A methionine on a helix of 3-hydroxybutyryl-CoA dehydrogenase lies where the two main parts of a 69-residue minibinder meet their target. The binder's first strand pairs with the target's backbone, its helix rests along a largely hydrophobic surface, and both reach this side chain. All structures and binding effects here are computed estimates, untested by experiment.

Target: MKLEDVKKIAVIGSGAMGNGIAQVCAQAGIKAVMVDIKQEFIDKGMATINKSLDTLVSKGKMTAEKKAEVIGNLSTSLNNAEAVKDVQVIIEAVPEIMSLKKTVCAEICAAAPADALFASNTSTMSISPRGPSMGVPGLGR

Starting binder: QYYDLDFRFEFEIEFKSGKKVPLIIEYKKGKIRIYTKDKLNDYEREFIDIMREIFPPYVKQNILGLNLQ

Predicted structure:
């Protein structure tokens, strides 16, 4: 499977990693459903994405028309099984302590297309600076 | 300024089998390299190949802040 074959993805988690992944996928023209357990978390994730897109527009790096297209590629859900019914890729992007239980993962796999790709993604920072590391903004978690 | 940094990130990818695969991301002089040293089966390779397309723009925009400045 190549990225060009991916029409829709599900991102489990709307935190720092999850909303960023959903955004860059939407910017690439891929439909992305961002899933979380509470509407409050989804609203914060969408607000982060909107602020990021507004910054890109204000700096001339994206048109307002492109922003509207990107937003049109995004959707949200509070229900894992419902969100994954029509996706090719499922990315769990939550802190390890919040990672899905085996029963929830089985529910997702049962609801998703049989050939859907599913894995959990966590970040582990390993920096090997050769020079000054000062002034690296937006260093993620 | 940020383009002169030489640094390395790791993402840990955990598959349903319980297998954990490090995905190494290196940034040097404006170039991003993404790779793993682990042997992959076909399923794992397909997932990792998708992540190798998604992570460069994610890293640039959300970790390095390059597109937002």
């Amino acid at each position: 499977m190549k990225l060009e074959d991916v029409k829709k993805i599900a991102v489990i988690g709307s935190g720092a990693m999850g909303n960023g992944i959903a955004q860059v996928c939407a910017q690439a023209g891929i439909k992305a459903v961002m899933v979380d357990i509470k509407q409050e978390f989804i609203d914060k994730g969408m607000a982060t994405i909107n602020k990021s897109l507004d910054t890109l527009v204000s700096k001339g790096k994206m048109t307002a028309e492109k922003k509207a297209e990107v937003i049109g590629n995004l959707s949200t859900s509070l229900n894992n099984a419902e969100a994954v019914k029509d996706v090719q890729v499922i990315i769990e992007a939550v802190p390890e302590i919040m990672s899905l239980k085996k029963t929830v993962c089985a529910e997702i796999c049962a609801a998703a297309p049989a050939d859907a790709l599913f894995a959990s993604n966590t970040s582990t920072m390993s920096i090997s600076p050769r020079g000054p590391s000062m002034g690296v903004p937006g260093l993620g978690r | 300024q940020y383009y002169d940094l030489d640094f390395r990130f790791e993402f840990e990818i955990e598959f349903k089998s319980g297998k954990k695969v490090p995905l190494i991301i290196e940034y040097k002089k404006g170039k991003i390299r993404i790779y793993t040293k682990d042997k992959l089966n076909d399923y794992e390779r397909e997932f990792i190949d998708i992540m190798r397309e998604i992570f460069p723009p994610y890293v640039k925009q959300n970790i390095l802040g390059l597109n937002l400045q």

Each design makes substitutions in the baseline, the best binder so far.

Problem: Binder N62, on the helix, only grazes target G20, V24 and G138. Would the N62F design be expected to bind less well than the baseline?

Solution: Yes, much weaker binding is predicted. F62 settles against target M125 and I127, and the strand slips, with binder E10 pairing to target T122 instead of T124. These contacts alone don't explain the loss.

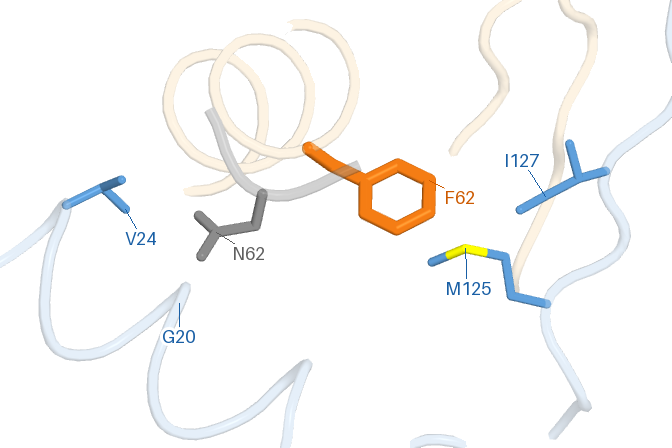
N62F with target G20, V24, M125 and I127, showing the old side chain in gray, the new in orange and target residues in blue. The close-ups each come from a single predicted structure, whose polar contacts are dashed; the description keeps to bonds found in a majority of the models.

Problem: On the strand, binder I13 touches target N121 and binder F15 touches target A119. On the helix, binder Y58 covers target M17 (the shared methionine), G20, I21 and V24. Are I13M, F15R and Y58H together likely to harm binding?

Solution: Yes, they are predicted to be very harmful. No reliable binding arrangement emerges. Putting a charge and a smaller polar ring on hydrophobic surfaces is a plausible cause.

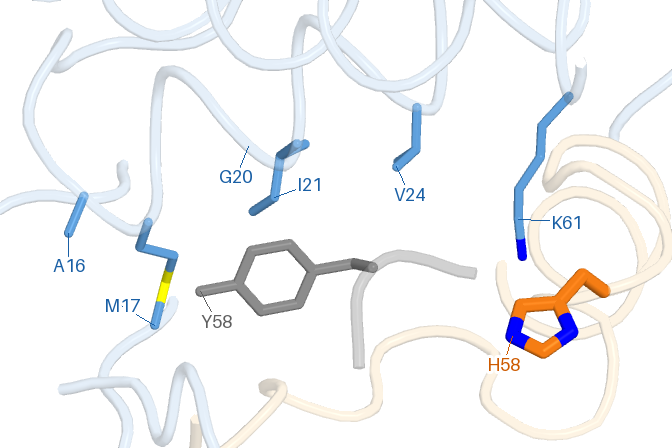
Y58H laid onto the earlier pose, with target A16, M17, G20, I21, V24 and K61.

Problem: Consider L64K, at a helix position that brushes target V136, P137 and G138. Does it raise, lower or preserve predicted binding?

Solution: It sharply lowers predicted binding, leaving the binder's placement uncertain. Such light contacts explain little, though lysine may be unwelcome beside this nonpolar loop.

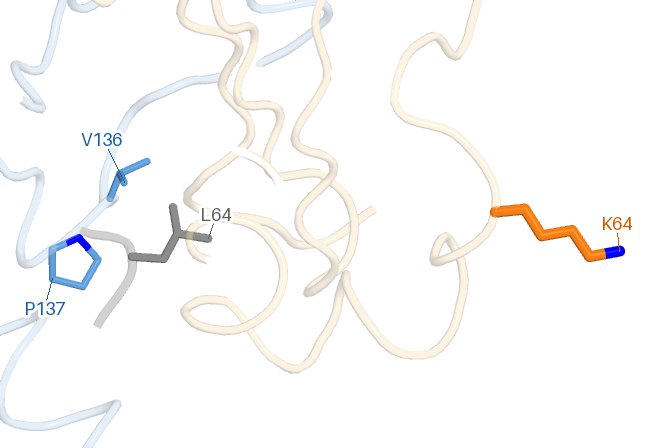
L64K laid onto the earlier pose, with target V136 and P137.

Problem: Binder E14 pairs with the backbone of target S120. Binder Y43, on the helix, hydrogen-bonds to the backbone of target A116 and F118 and leans on L117. The binder's terminal Q69 skims target K59, K61 and P137. Would weaker binding be expected with E14N, Y43L and Q69D?

Solution: Yes, weaker binding is predicted. The binder shifts, N14 pairs with target F118, L43 has no lasting contact, and D69 stays peripheral. Losing the tyrosine's hydrogen bonds may contribute.

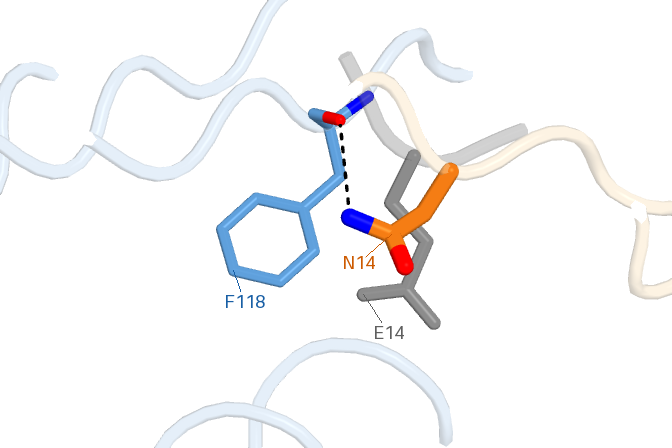
E14N with target F118, the old binder laid onto the new pose.

Problem: Binder F7, on the strand, meets target I127, while binder helix residues E53 and I54 meet target L3 and C25, respectively. Are F7L, E53L and I54V likely to be harmful?

Solution: Yes, a large loss is predicted, with no dependable pose. Smaller side chains at 7 and 54 might loosen the packing, but no single substitution can be blamed.

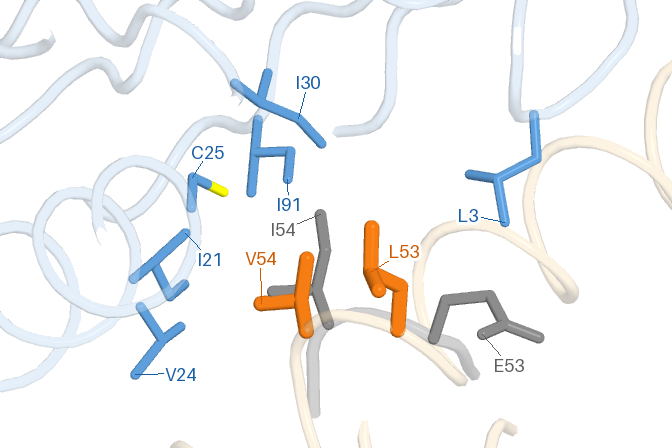
I54V and E53L with target L3, I21, V24, C25, I30 and I91.

Problem: Consider F47W, enlarging a ring on the helix that lies against target V89, L117, F118 and A119. Does it raise, lower or preserve predicted binding?

Solution: It raises predicted binding, and this design becomes the baseline. W47 keeps target V89 and L117 and reaches M1 and Q88, suggesting that the broader indole suits this patch. The strand slips as it did with N62F, pairing binder E10 with target T122, so the slip alone does not decide the outcome.

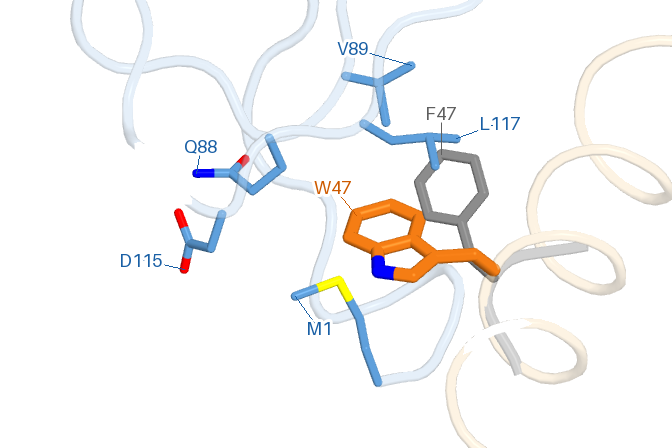
F47W with target M1, Q88, V89, D115 and L117, the old binder laid onto the new pose.

Problem: Binder D4, in the opening loop, forms a salt bridge with target R130. Would D4N be expected to weaken binding?

Solution: No, comparable binding is predicted, and the baseline stays. The uncharged N4 still rests against target R130. The salt bridge apparently adds little, as is common where water competes for the charges.

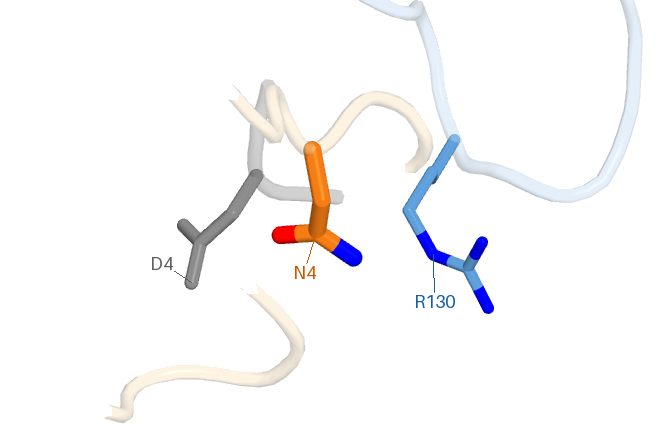
D4N beside target R130.

Problem: In the same loop, binder Q1 grazes target P132, and binder L5 contacts target I127 and P129. Binder F9, on the strand, meets target M17 and M125, and binder E53 meets target L3. Are Q1K, L5F, F9L and E53F likely to be harmful?

Solution: No, they are predicted to be neutral and are not kept. K1 and F5 make little or no contact, L9 retains both methionines, and F53 adds target A28 and I30. Gains along the helix may offset losses near the loop.

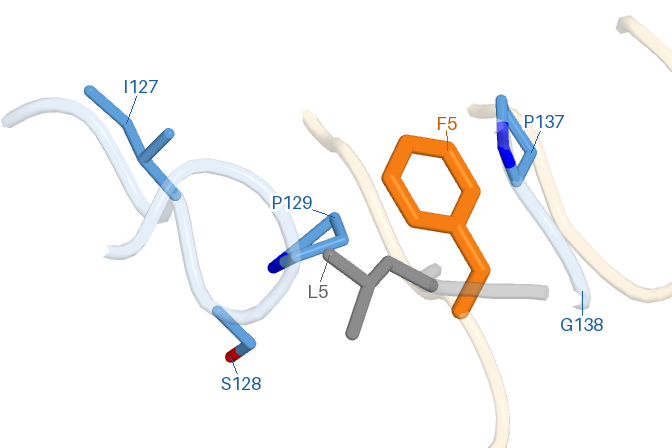
L5F with target I127, S128, P129, P137 and G138.

Problem: Consider Q1L, Y2K, E46Y and E53P. The binder's loop brings Q1 close to target P132 and Y2 onto target M134. On its helix, E46 hydrogen-bonds to the backbone of target M1 and E53 touches target L3. Does predicted binding rise, fall or hold?

Solution: Predicted binding falls steeply, and the binder cannot be placed with confidence. Proline is a natural suspect, since it lacks the backbone NH needed to continue a helix, though its effect isn't isolated.

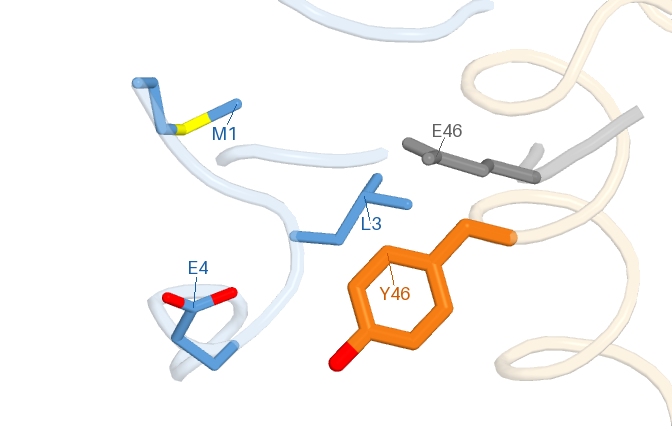
E46Y with target M1, L3 and E4.

Problem: Binder F7 lies on target M125 and I127, and binder K29, in a loop, just reaches target R130. Along the binder's helix, P57 meets target V24 and N62 meets target G20. Would weaker binding be expected with F7I, K29G, P57A and N62F?

Solution: No, better binding is predicted, and all four enter the baseline. I7 and A57 keep their partners, G29 makes no stable contact, and F62 joins I7 on target M125 and I127. Removing proline may steady the helix while F62 extends a hydrophobic cluster. N62F alone fares badly in the starting binder, so any benefit from it seems to depend on context.

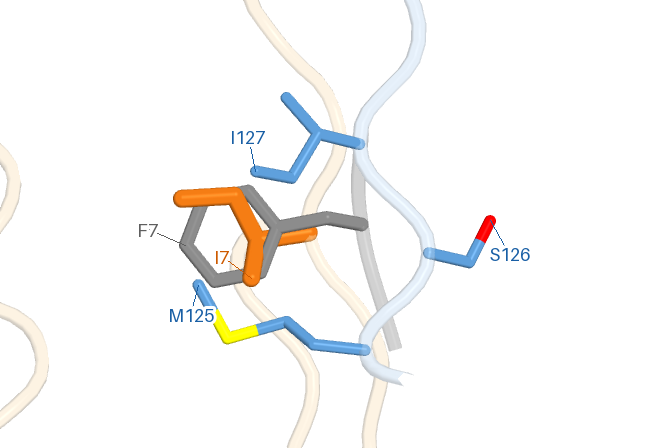
F7I with target M125, S126 and I127.

Problem: Binder D4 holds target R130 by backbone pairing and a salt bridge, while binder D6 pairs with target S128 and touches R130. Binder I7 sits on target M125 and I127, and binder E14 pairs with target F118. Are D4N, D6N, I7F and E14T likely to be harmful?

Solution: Yes, they are predicted to hurt. N6 and T14 keep their backbone pairing, but N4 and N6 release target R130. F7 loses target M125, and binder F62 loses target I127. D4N alone was tolerated, so removing both charges or crowding the cluster seems a likelier cause.

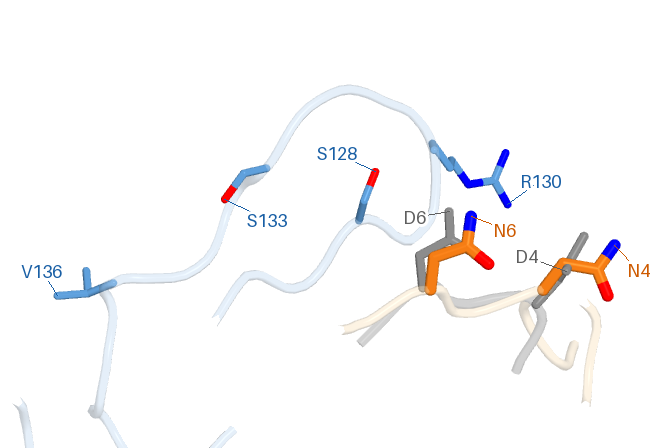
D4N and D6N with target S128, R130, S133 and V136.

Problem: Consider K16S, Y58F and Q61N. Binder K16, just past the strand, touches target D115. Binder Y58 covers target M17, G20 and I21, and binder Q61 contacts target V24 and hydrogen-bonds to S52. Is predicted binding raised, lowered or preserved?

Solution: Predicted binding is preserved, and the baseline is unchanged. S16 stays on target D115, F58 adds target M125, and N61 keeps target V24 while moving its hydrogen bond to target Q23. The replacements appear to do roughly equivalent jobs.

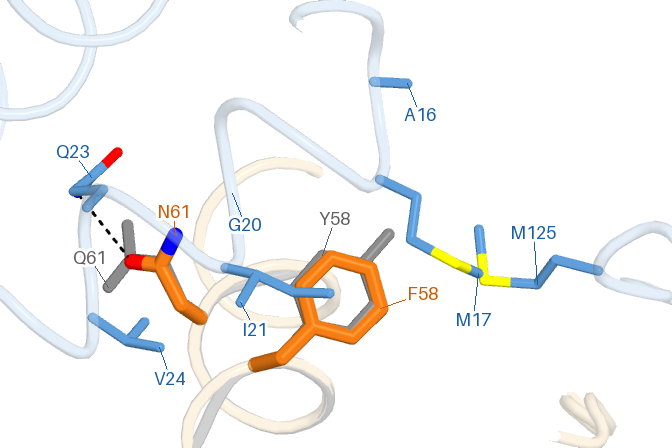
Y58F and Q61N with target A16, M17, G20, I21, Q23, V24 and M125.

Problem: Binder E14 pairs with target F118, binder E46 bonds to the backbone of target M1, and binder G65, on the helix, has no consistent partner. Would E14T, E46D and G65I be expected to weaken binding?

Solution: No, better binding is predicted, and all three are carried forward. I65 reaches target S52 and L56, T14 adds packing against target F118, and the shorter D46 hardly reaches target M1. Binder Q61 also regains a hydrogen bond to target Q27. Isoleucine plausibly fills space that glycine left empty, and threonine suits a strand, but the credit belongs to the set.

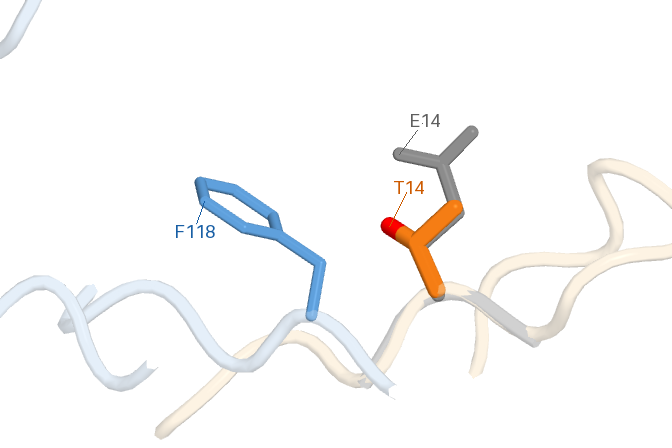
E14T beside target F118.

Problem: Binder Y58 still lies across target M17, G20 and I21. Is Y58F by itself likely to be harmful?

Solution: Yes, it is expected to weaken binding. F58 keeps those partners, but binder E10, I54 and Q61 lose their links to target N121, C25 and Q27, respectively, while I54 picks up target L3. The hydroxyl may help seat this particular binder, although its removal was tolerated earlier alongside K16S and Q61N.

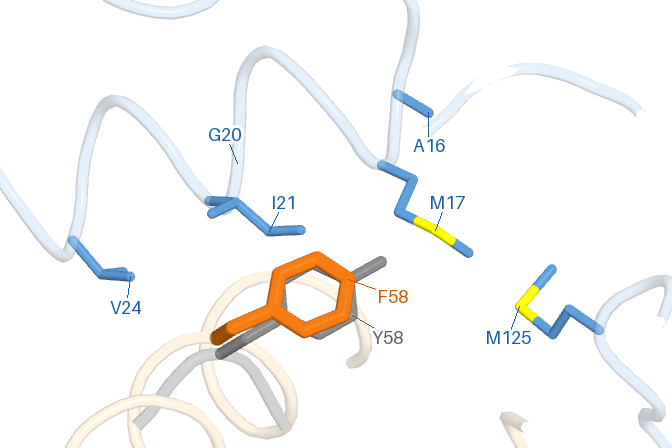
Y58F with target A16, M17, G20, I21, V24 and M125.

Problem: Consider R8Y, at a strand position paired with the backbone of target S126. Does it raise, lower or preserve predicted binding?

Solution: It preserves predicted binding and is not adopted. Y8 makes the same pairing, although binder L66 loses target V136. Because this position works through its backbone, the side chain probably matters little.

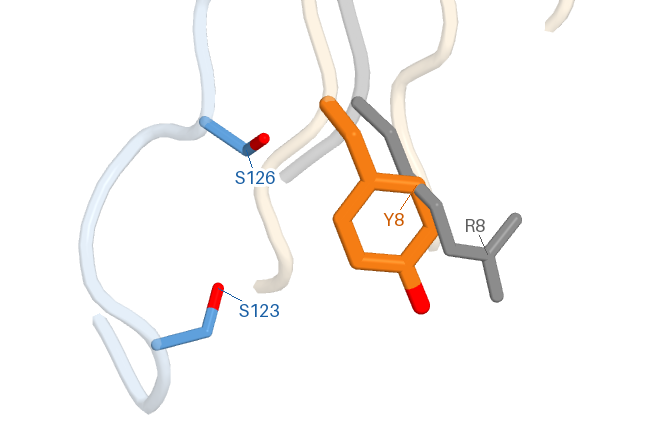
R8Y with target S123 and S126.

Problem: Binder F9 contacts target M17 and M125, the backbone of binder E10 hydrogen-bonds to target N121, T122 and S123, and binder Y43 now only brushes target D115. Are F9V, E10Q and Y43F likely to be harmful?

Solution: Yes, a large loss is predicted. V9 still touches both methionines, but Q10 loses target N121 and F43 has no steady partner. Binder K16, L64 and I65 also shed contacts. Valine may be too short where leucine was tolerated, though both were tried only in combinations.

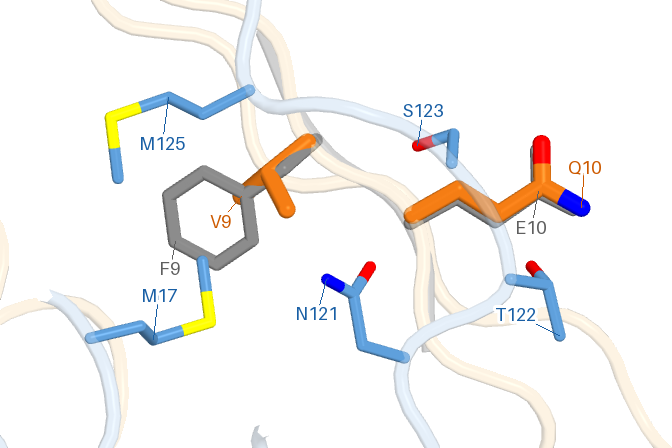
E10Q and F9V with target M17, N121, T122, S123 and M125.

The best design overall carries F7I, E14T, K29G, E46D, F47W, P57A, N62F and G65I. It is predicted to bind far better than the starting binder, with a confidently modelled interface.

Final binder: QYYDLDIRFEFEITFKSGKKVPLIIEYKGGKIRIYTKDKLNDYERDWIDIMREIFPAYVKQFILILNLQ

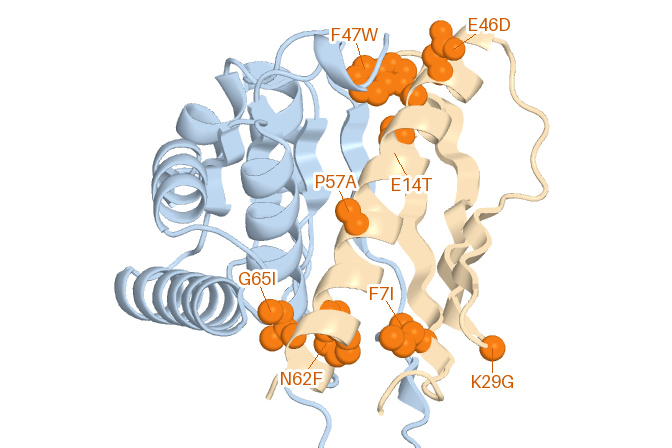
The final complex, with the target in pale blue, the binder in pale orange and side chains that differ from the start as orange spheres.

The predictions favor a strand whose positions 6, 8, 10, 12 and 14 pair with the target's backbone from S128 to F118. The side chains between them should be hydrophobic, with binder I7 on target M125 and I127, and binder F9 and F11 on target M17.

On the helix, they favor tryptophan at 47 against target V89 and L117, and tyrosine at 58 over target M17, G20 and I21, both supported by single substitutions. Combinations support a small alanine at 57, phenylalanine at 62 beside target M125, and isoleucine at 65 against target L56.

They argue against lysine at 64 and, less directly, against proline within the helix, polar replacements at 15 and 58, valine at 9 or 54, and removing both acidic side chains near target R130.